The target is a protein of the SMI1/KNR4 family. Its binding site spans several strands and their adjoining loops, a surface that mixes acidic, aromatic and aliphatic side chains.

Target sequence: MDRTIDLDQAAATIAERLPRWQALGLVAQPLTWRDEAAAWPRPLLTERSSVHDPDSVGLVLTGPNDTELHVVLFRGGWADIDFCADFDWGDYGSLPTPCLTSAAEFPDHLDRWVRRVWPSTA

The starting design is a helical minibinder of 66 residues: MNKREKMKAIREFREASDRFSIEQLAEFLVTLSEEELEFLEQFYAGNRYAQEAFKAAEELIKERQQ

Folding the sequences together gives this model.
């Protein structure tokens, strides 16, 4: 269907947060991009300039004690989110997929997901 | 499965899911142990795409038993 989410704007939202996350002891892996034009299986690329028509952007954010948040935002407006906040207590799994209509909605969702895993970032 | 095995299964599924079509993801899933599949189904219970892939994997297994 038609593209609804500006993934470059979403990536900028992530970039703006990196210093704060690092100050809190979190580590972000390089963003991954998937190209709509690529045949399956589609490679995950870390160089934005190698991607002609992005269909997703992915973030892996890791913290202490094997805590982790994984977010993939798709241009169609949905996201896949999974996390581990406390493996020993079973606090891990996937989160409900949102239905975004624009990249402007992404910052509040992203902040909420980060706070779900690391409440001290509230 | 211990913690390390569970985390490895999650990470391998993530990478496959991010790169594969549903059919390719189903082909990946049929290579996993029953224990790994049960864990991933629980972990991704709320993820519709993953659940679609699990269903496709079940169909592949059924096809191969005929």
């Amino acid at each position: 269907m038609d593209r609804t989410i500006d993934l470059d704007q979403a990536a900028a939202t992530i970039a703006e947060r990196l210093p704060r996350w690092q100050a809190l002891g979190l580590v972000a892996q390089p963003l991954t991009w998937r190209d709509e034009a690529a045949a399956w299986p589609r490679p995950l690329l870390t160089e934005r300039s190698s991607v002609h028509d992005p269909d997703s952007v992915g973030l892996v954010l890791t913290g202490p004690n094997d805590t982790e948040l994984h977010v993939v935002l798709f241009r169609g407006g949905w996201a896949d989110i999974d996390f581990c906040a406390d493996f020993d207590w079973g606090d891990y799994g996937s989160l409900p997929t949102p239905c975004l209509t624009s990249a402007a909605e992404f910052p509040d969702h992203l902040d909420r997901w980060v706070r779900r895993v690391w409440p001290s970032t509230a | 499965m211990n913690k390390r095995e569970k985390m490895k299964a999650i990470r391998e599924f993530r990478e496959a899911s991010d790169r594969f079509s549903i059919e390719q993801l189903a082909e990946f899933l049929v290579t996993l142990s029953e224990e790994e599949l049960e864990f991933l189904e629980q972990f991704y219970a709320g993820n519709r795409y993953a659940q679609e892939a699990f269903k496709a994997a079940e169909e592949l297994i059924k096809e191969r038993q005929q």

All structures and binding effects described here come from prediction rather than experiment. Each step makes one or more replacements in the binder and is compared with the parent, the best design up to that point.

Initially, binder helix 1 runs from target Asp66 and Phe87 past His70 to Arg42 and Leu44. The following loop and helix 2 meet target Trp40 and Pro41, while helix 3 lies against target Asp82 and Tyr92 to Ser94.

## Step 1: positions 11, 39 and 43

Together, p.Arg11Asn, p.Phe39Val and p.Phe43His are expected to reduce affinity, and the parent stays. Binder Asn11 loses the salt bridge to target Glu68, and the smaller Val39 no longer reaches target Tyr92. Binder His43 keeps the old ring's packing and adds hydrogen bonds to target Asp82 and Ser94. The losses may outweigh these gains, although no replacement is isolated.

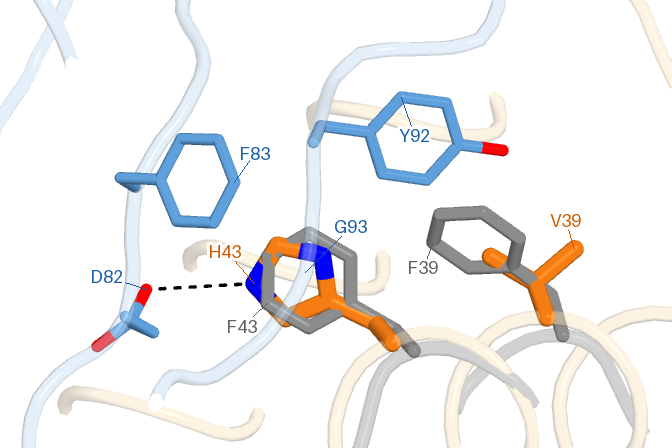
Replacements p.Phe43His and p.Phe39Val, with old side chains in gray, new ones in orange, and target Asp82, Phe83, Tyr92 and Gly93 in blue. Only one of the repeated predictions is pictured each time, with dashes for its possible hydrogen bonds; some don't hold up in repeat predictions, and the text doesn't count them.

## Step 2: position 14

The replacement p.Arg14His reduces predicted affinity and is dropped. Arginine forms salt bridges with target Glu68 and Asp82. Histidine preserves the contacts with target His70, but offers Asp82 only a hydrogen bond and loses Glu68, suggesting that this acidic patch prefers a long, positively charged side chain.

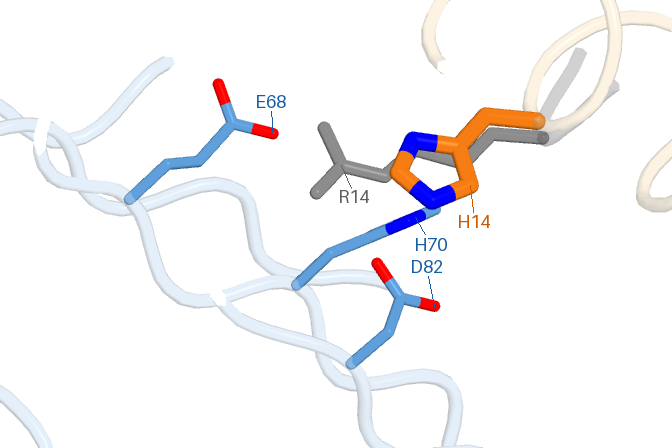
Replacement p.Arg14His beside target Glu68, His70 and Asp82.

## Step 3: positions 14, 19 and 44

Combining p.Arg14Lys, p.Arg19Met and p.Tyr44Asn leaves expected affinity about the same, so the parent is retained. Binder Lys14 maintains the salt bridges to target Glu68 and Asp82, consistent with a need for charge. Binder Met19 shifts its packing to target Pro41 but preserves the backbone hydrogen bond with target Arg42. Binder Asn44 gives up the tyrosine's contact with target Asp82.

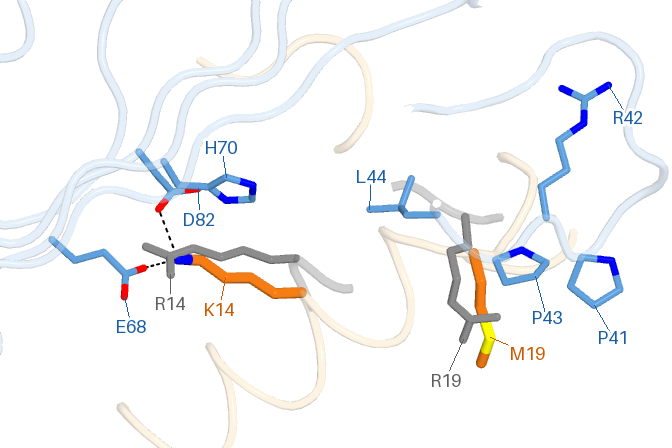
Replacements p.Arg19Met and p.Arg14Lys with target Pro41 to Leu44, Glu68, His70 and Asp82.

## Step 4: positions 3 and 20

The pair p.Lys3Val and p.Phe20His is expected to reduce affinity greatly and is discarded. Valine still lies against target Asp66 and Phe87 but cannot form the lysine's salt bridge. Histidine leaves target Pro41 and only grazes Trp40, while neighbouring binder Arg19 loses its backbone bond to target Arg42. Either replacement could contribute to the decline.

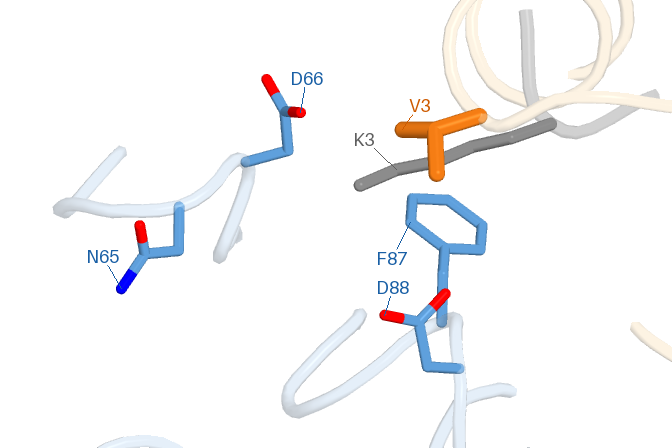
Replacement p.Lys3Val near target Asn65, Asp66, Phe87 and Asp88.

## Step 5: position 24

A large reduction in affinity is predicted for p.Gln24Arg, and the parent stands. Glutamine rests against target Trp40 and Pro41, whereas arginine hardly reaches Pro41. Binder Arg19 also loses its packing on target Arg42 and Leu44, and binder Asp18 its hydrogen bond to target His70. A longer, charged side chain seems to fit this nonpolar patch poorly, unsettling nearby contacts.

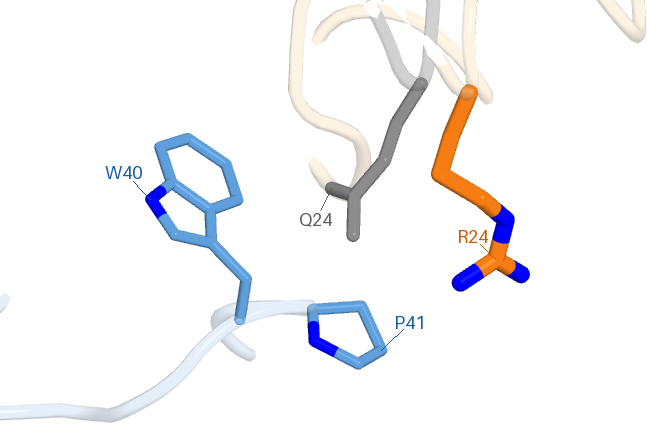
Replacement p.Gln24Arg beside target Trp40 and Pro41.

## Step 6: position 19

The replacement p.Arg19Gly is expected to reduce affinity sharply and is not kept. Packing against target Arg42 and Leu44 disappears along with the backbone bond to Arg42, and binder Phe20 leaves target Pro41. Since methionine preserves that bond in step 3, arginine itself appears dispensable. Glycine's flexibility probably loosens the end of helix 1, where the backbone must align with the target.

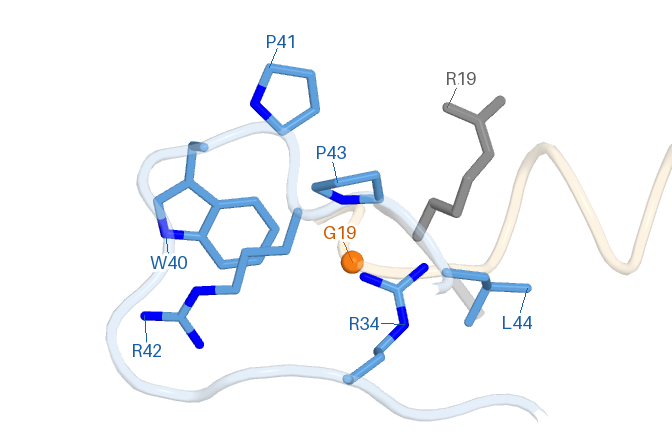
Replacement p.Arg19Gly with target Arg34 and Trp40 to Leu44.

## Step 7: positions 20, 21 and 24

With p.Phe20Met, p.Ser21Met and p.Gln24Ile, predicted affinity is greatly reduced, and the parent remains. The original residues cover target Trp40 and Pro41. The variant cannot be placed reliably on the target, so its contacts offer no explanation of which replacement matters.

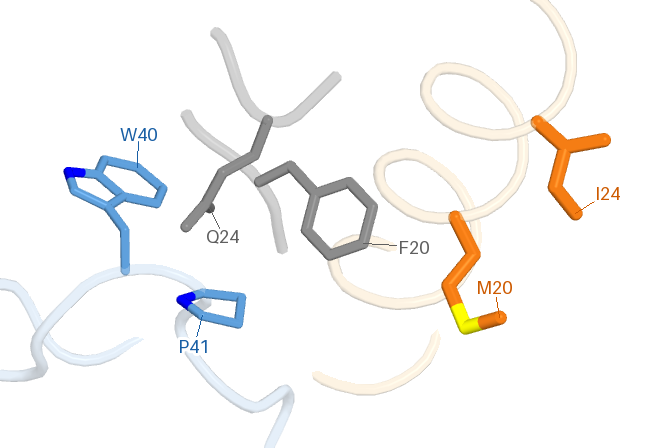
Replacements p.Gln24Ile and p.Phe20Met near target Trp40 and Pro41, with the variant superimposed on the parent's pose.

## Step 8: position 44

Alone, p.Tyr44Asn has little effect on expected affinity and is not adopted. The tyrosine's packing against target Asp82 gives way to a marginal contact with Ser94, while binder Phe43 and Ala45 gain backbone hydrogen bonds to that serine. The ring may contribute little, or the new bonds may compensate for it.

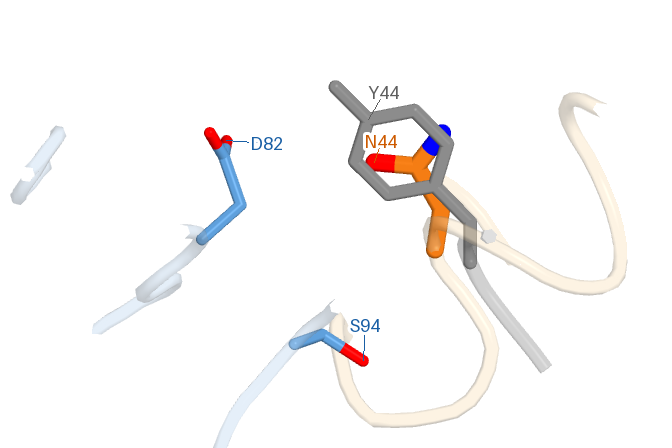
Replacement p.Tyr44Asn with target Asp82 and Ser94.

## Step 9: positions 18 and 20

Pairing p.Asp18Asn with p.Phe20Met is expected to reduce affinity greatly, so the pair is set aside. Binder Asn18 retains packing on target Leu44 but lacks the hydrogen bonds to Arg34 and His70. Binder Met20 loses target Pro41 and merely brushes Trp40. Binder Arg19 and Gln24 also lose packing on this target loop, suggesting that the whole region loosens.

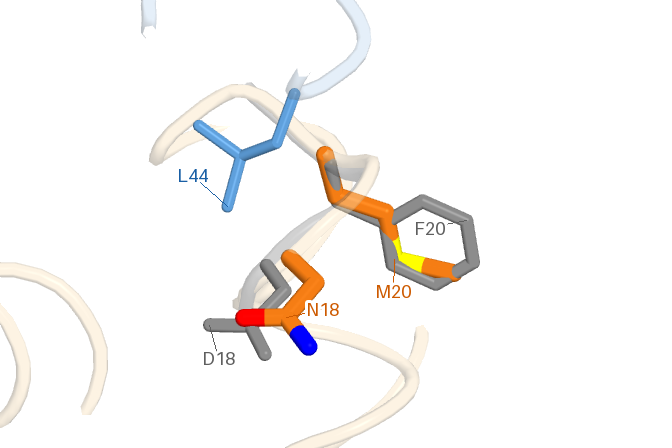
Replacements p.Asp18Asn and p.Phe20Met near target Leu44, with the old binder superimposed on the new pose.

## Step 10: position 18

By itself, p.Asp18Asn is expected to enhance affinity, and the variant becomes the parent. Asparagine loses the hydrogen bond to target His70, but keeps the backbone bond to Arg34 and packs against Val72 as well as Leu44. A neutral amide is probably easier than a carboxylate to bury beside these hydrophobic residues. Elsewhere, binder Tyr44 gains a hydrogen bond to target Asp82, and binder Gln24 loses target Pro41. The result implicates p.Phe20Met in step 9, at least in that pairing.

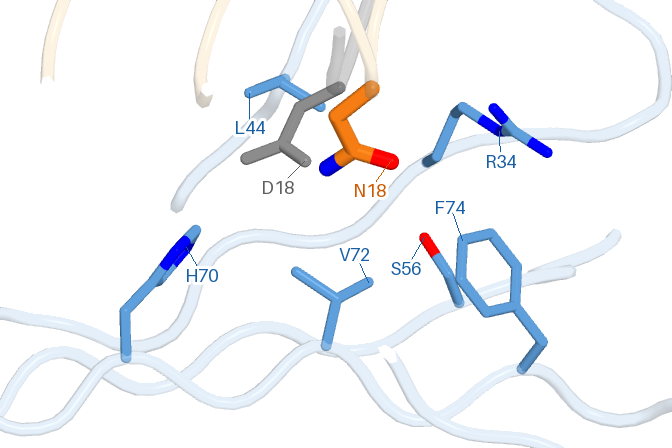
Replacement p.Asp18Asn among target Arg34, Leu44, His70 and Val72.

## Step 11: position 7

Predicted affinity is essentially unchanged by p.Met7Lys, and the parent is kept. Lysine preserves the methionine's packing on target Phe87 and adds a salt bridge to Asp66. However, binder Lys3 switches from target Asp66 to Asp88, and binder Tyr44 loses its hydrogen bond to target Asp82, so gains and losses may cancel.

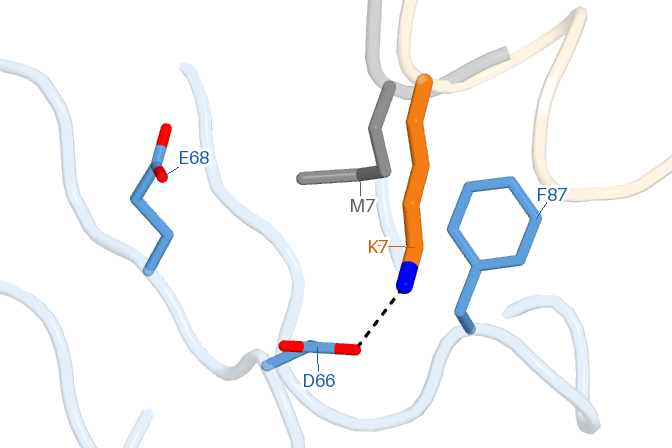
Replacement p.Met7Lys beside target Asp66, Glu68 and Phe87.

## Step 12: position 18

The replacement p.Asn18Phe is expected neither to enhance nor to reduce affinity appreciably, so asparagine stays. Phenylalanine keeps the existing contacts and extends its packing to target Thr32, Trp33 and Arg34. There is evidently room for a ring, but removing the negative charge seems to matter more than adding bulk.

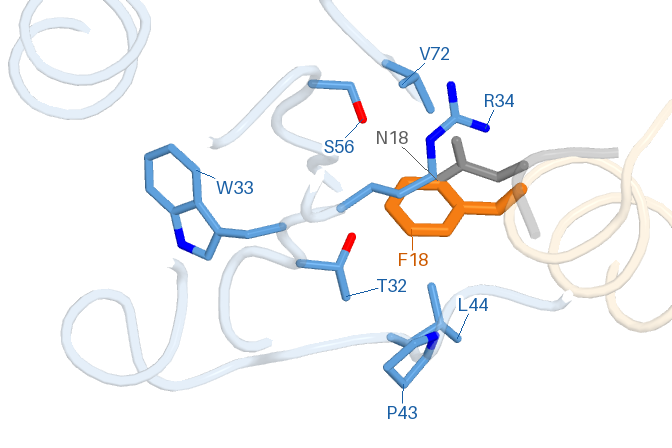
Replacement p.Asn18Phe among target Thr32, Trp33, Arg34, Leu44 and Val72.

## Step 13: positions 3, 11 and 24

Taken together, p.Lys3Gln, p.Arg11Lys and p.Gln24Ser greatly reduce predicted affinity and are rejected. In the parent, Lys3 forms a salt bridge with target Asp66, Arg11 lies at the edge of target Glu68, and Gln24 rests on target Trp40. No dependable arrangement emerges for the variant, so lost charge at position 3 and lost reach at position 24 remain only possible causes.

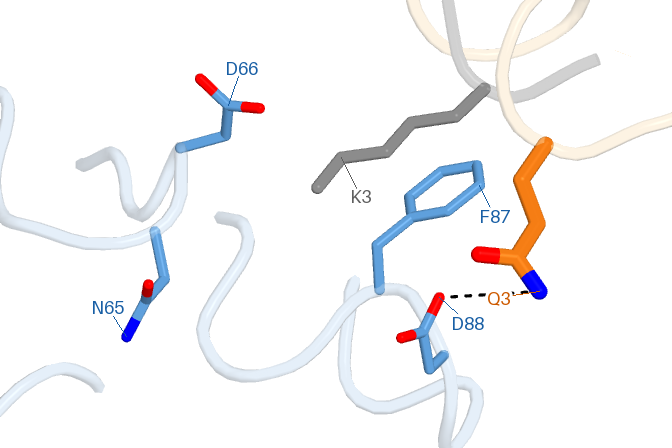
Replacement p.Lys3Gln near target Asn65, Asp66, Phe87 and Asp88.

## Step 14: positions 45 and 49

The replacements p.Ala45Lys and p.Tyr49Arg are expected to enhance affinity, and both pass into the parent. Before and after, binder residue 45 only skims target Ser94, and residue 49 has no stable target partner. Direct contacts therefore do not explain the gain, although added positive charge might attract the acidic site from a distance.

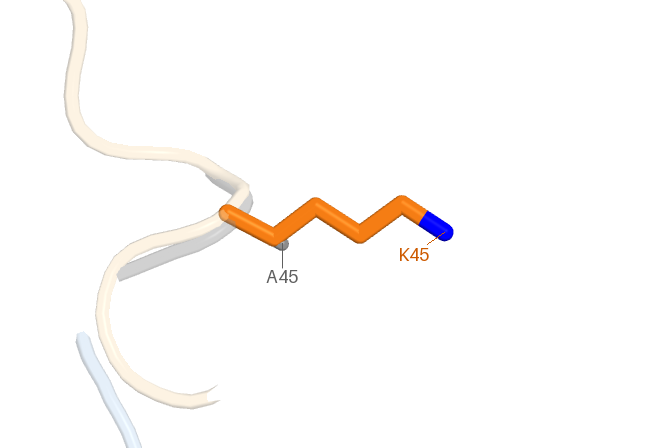
Replacement p.Ala45Lys, with no target residue close enough to be drawn.

## Step 15: positions 7, 43 and 44

Enhanced affinity is predicted for p.Met7Lys, p.Phe43Tyr and p.Tyr44Phe together, and all are carried forward. Binder Tyr43 retains the ring's packing and adds hydrogen bonds to target Asp82 and the Phe83 backbone, as its new hydroxyl permits. Binder Phe44 stays against target Asp82 without hydrogen bonding to it, and the backbones of binder Tyr43, Lys45 and Gly46 gain bonds to target Ser94. Binder Lys7 again pairs with target Asp66 as Lys3 turns to target Asp88.

Because p.Met7Lys alone is neutral in an earlier parent, moving the hydroxyl from position 44 to 43 is a plausible source of the gain, though it is not tested separately.

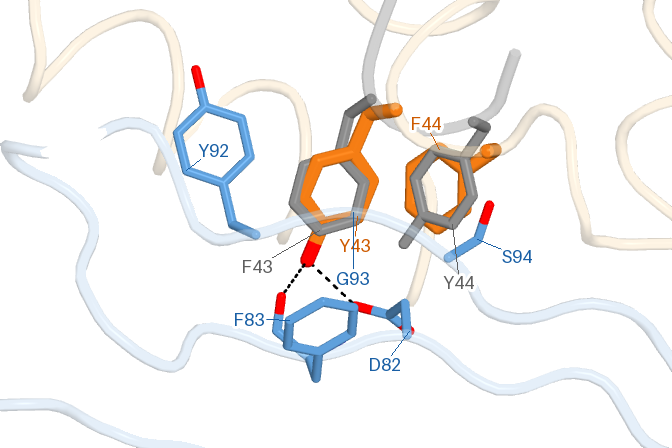
Replacements p.Phe43Tyr and p.Tyr44Phe with target Asp82, Phe83 and Tyr92 to Ser94.

## Step 16: positions 14, 47 and 49

The combination of p.Arg14Trp, p.Asn47Glu and p.Arg49Ala is expected to reduce affinity severely, and the parent stands. Tryptophan packs against target Val60 and His70 but trades the salt bridge with Asp82 for a hydrogen bond. Glutamate keeps the asparagine's contact with target Asp80 while bringing negative charge close to it and to Asp82. Alanine loses the packing on target Phe74 that binder Arg49 makes in this parent, though it also removes a like charge near target Arg34. Each replacement makes the binder less positive, which suggests a shared electrostatic cost.

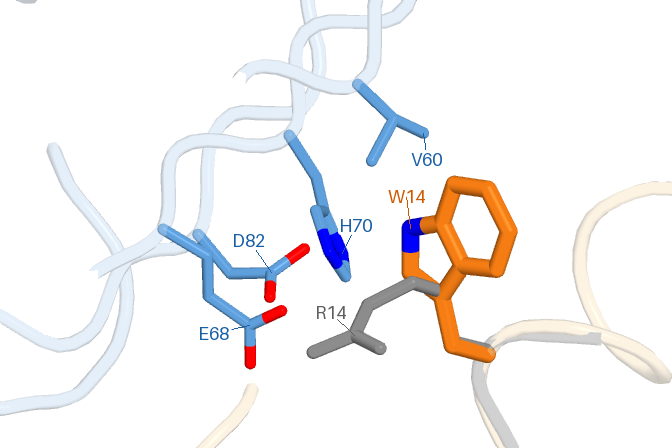
Replacement p.Arg14Trp among target Val60, Glu68, His70 and Asp82.

## Step 17: positions 3, 20 and 24

With p.Lys3Glu, p.Phe20Asn and p.Gln24Met, expected affinity stays about level, and the parent is retained. Binder Glu3 still touches target Phe87 but now faces Asp88 with a like charge. Binder Asn20 makes only glancing contacts, and Arg19 loses packing, whereas Met24 covers target Trp40 and Pro41. Methionine may compensate for the missing ring, but the contacts do not fully explain this tolerance.

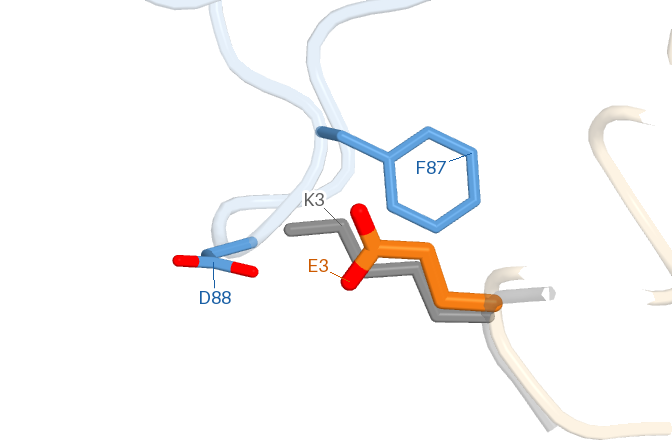
Replacement p.Lys3Glu beside target Phe87 and Asp88.

## The resulting design

The best design overall comes from step 15: MNKREKKKAIREFREASNRFSIEQLAEFLVTLSEEELEFLEQYFKGNRRAQEAFKAAEELIKERQQ

It carries p.Met7Lys, p.Asp18Asn, p.Phe43Tyr, p.Tyr44Phe, p.Ala45Lys and p.Tyr49Arg. Together they are expected to enhance affinity greatly over the starting design, and the interface is modelled with confidence.

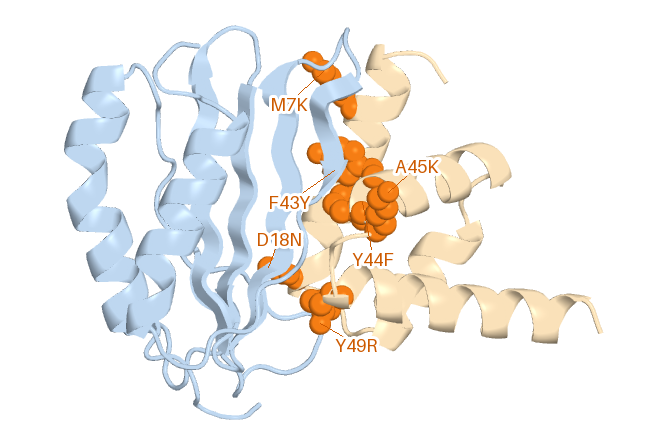
The final complex, with the target in pale blue, the binder in pale orange and side chains that differ from the start as orange spheres.

## What the target asks of a binder

At the centre of the site, the predictions favor a long cation at binder position 14, facing target Asp82 and His70: arginine, with lysine tolerated in combination. Alongside it they favor Tyr43 paired with Phe44, providing aromatic packing and hydrogen bonds around target Asp82, while the adjacent backbone engages target Ser94 and binder Phe39 covers target Tyr92. Basic residues at binder positions 45 and 49 are favored as a pair. Binder lysines 3, 6 and 7 surround target Phe87, although the salt bridges at this edge appear less decisive.

Near target Trp40 to Leu44, the predictions favor an uncharged residue at binder position 18 and a helix-supporting residue, such as arginine or methionine, at 19. They also favor keeping target Trp40 and Pro41 covered, as binder Phe20, Ser21 and Gln24 do; loss of Phe20 is tolerated only in the variant carrying Met24. The clearest choices to avoid are histidine at binder position 14, glycine at 19 and arginine at 24. Less directly, the predictions argue against stripping positive charge from the binder, or adding a carboxylate, opposite target Asp80 and Asp82.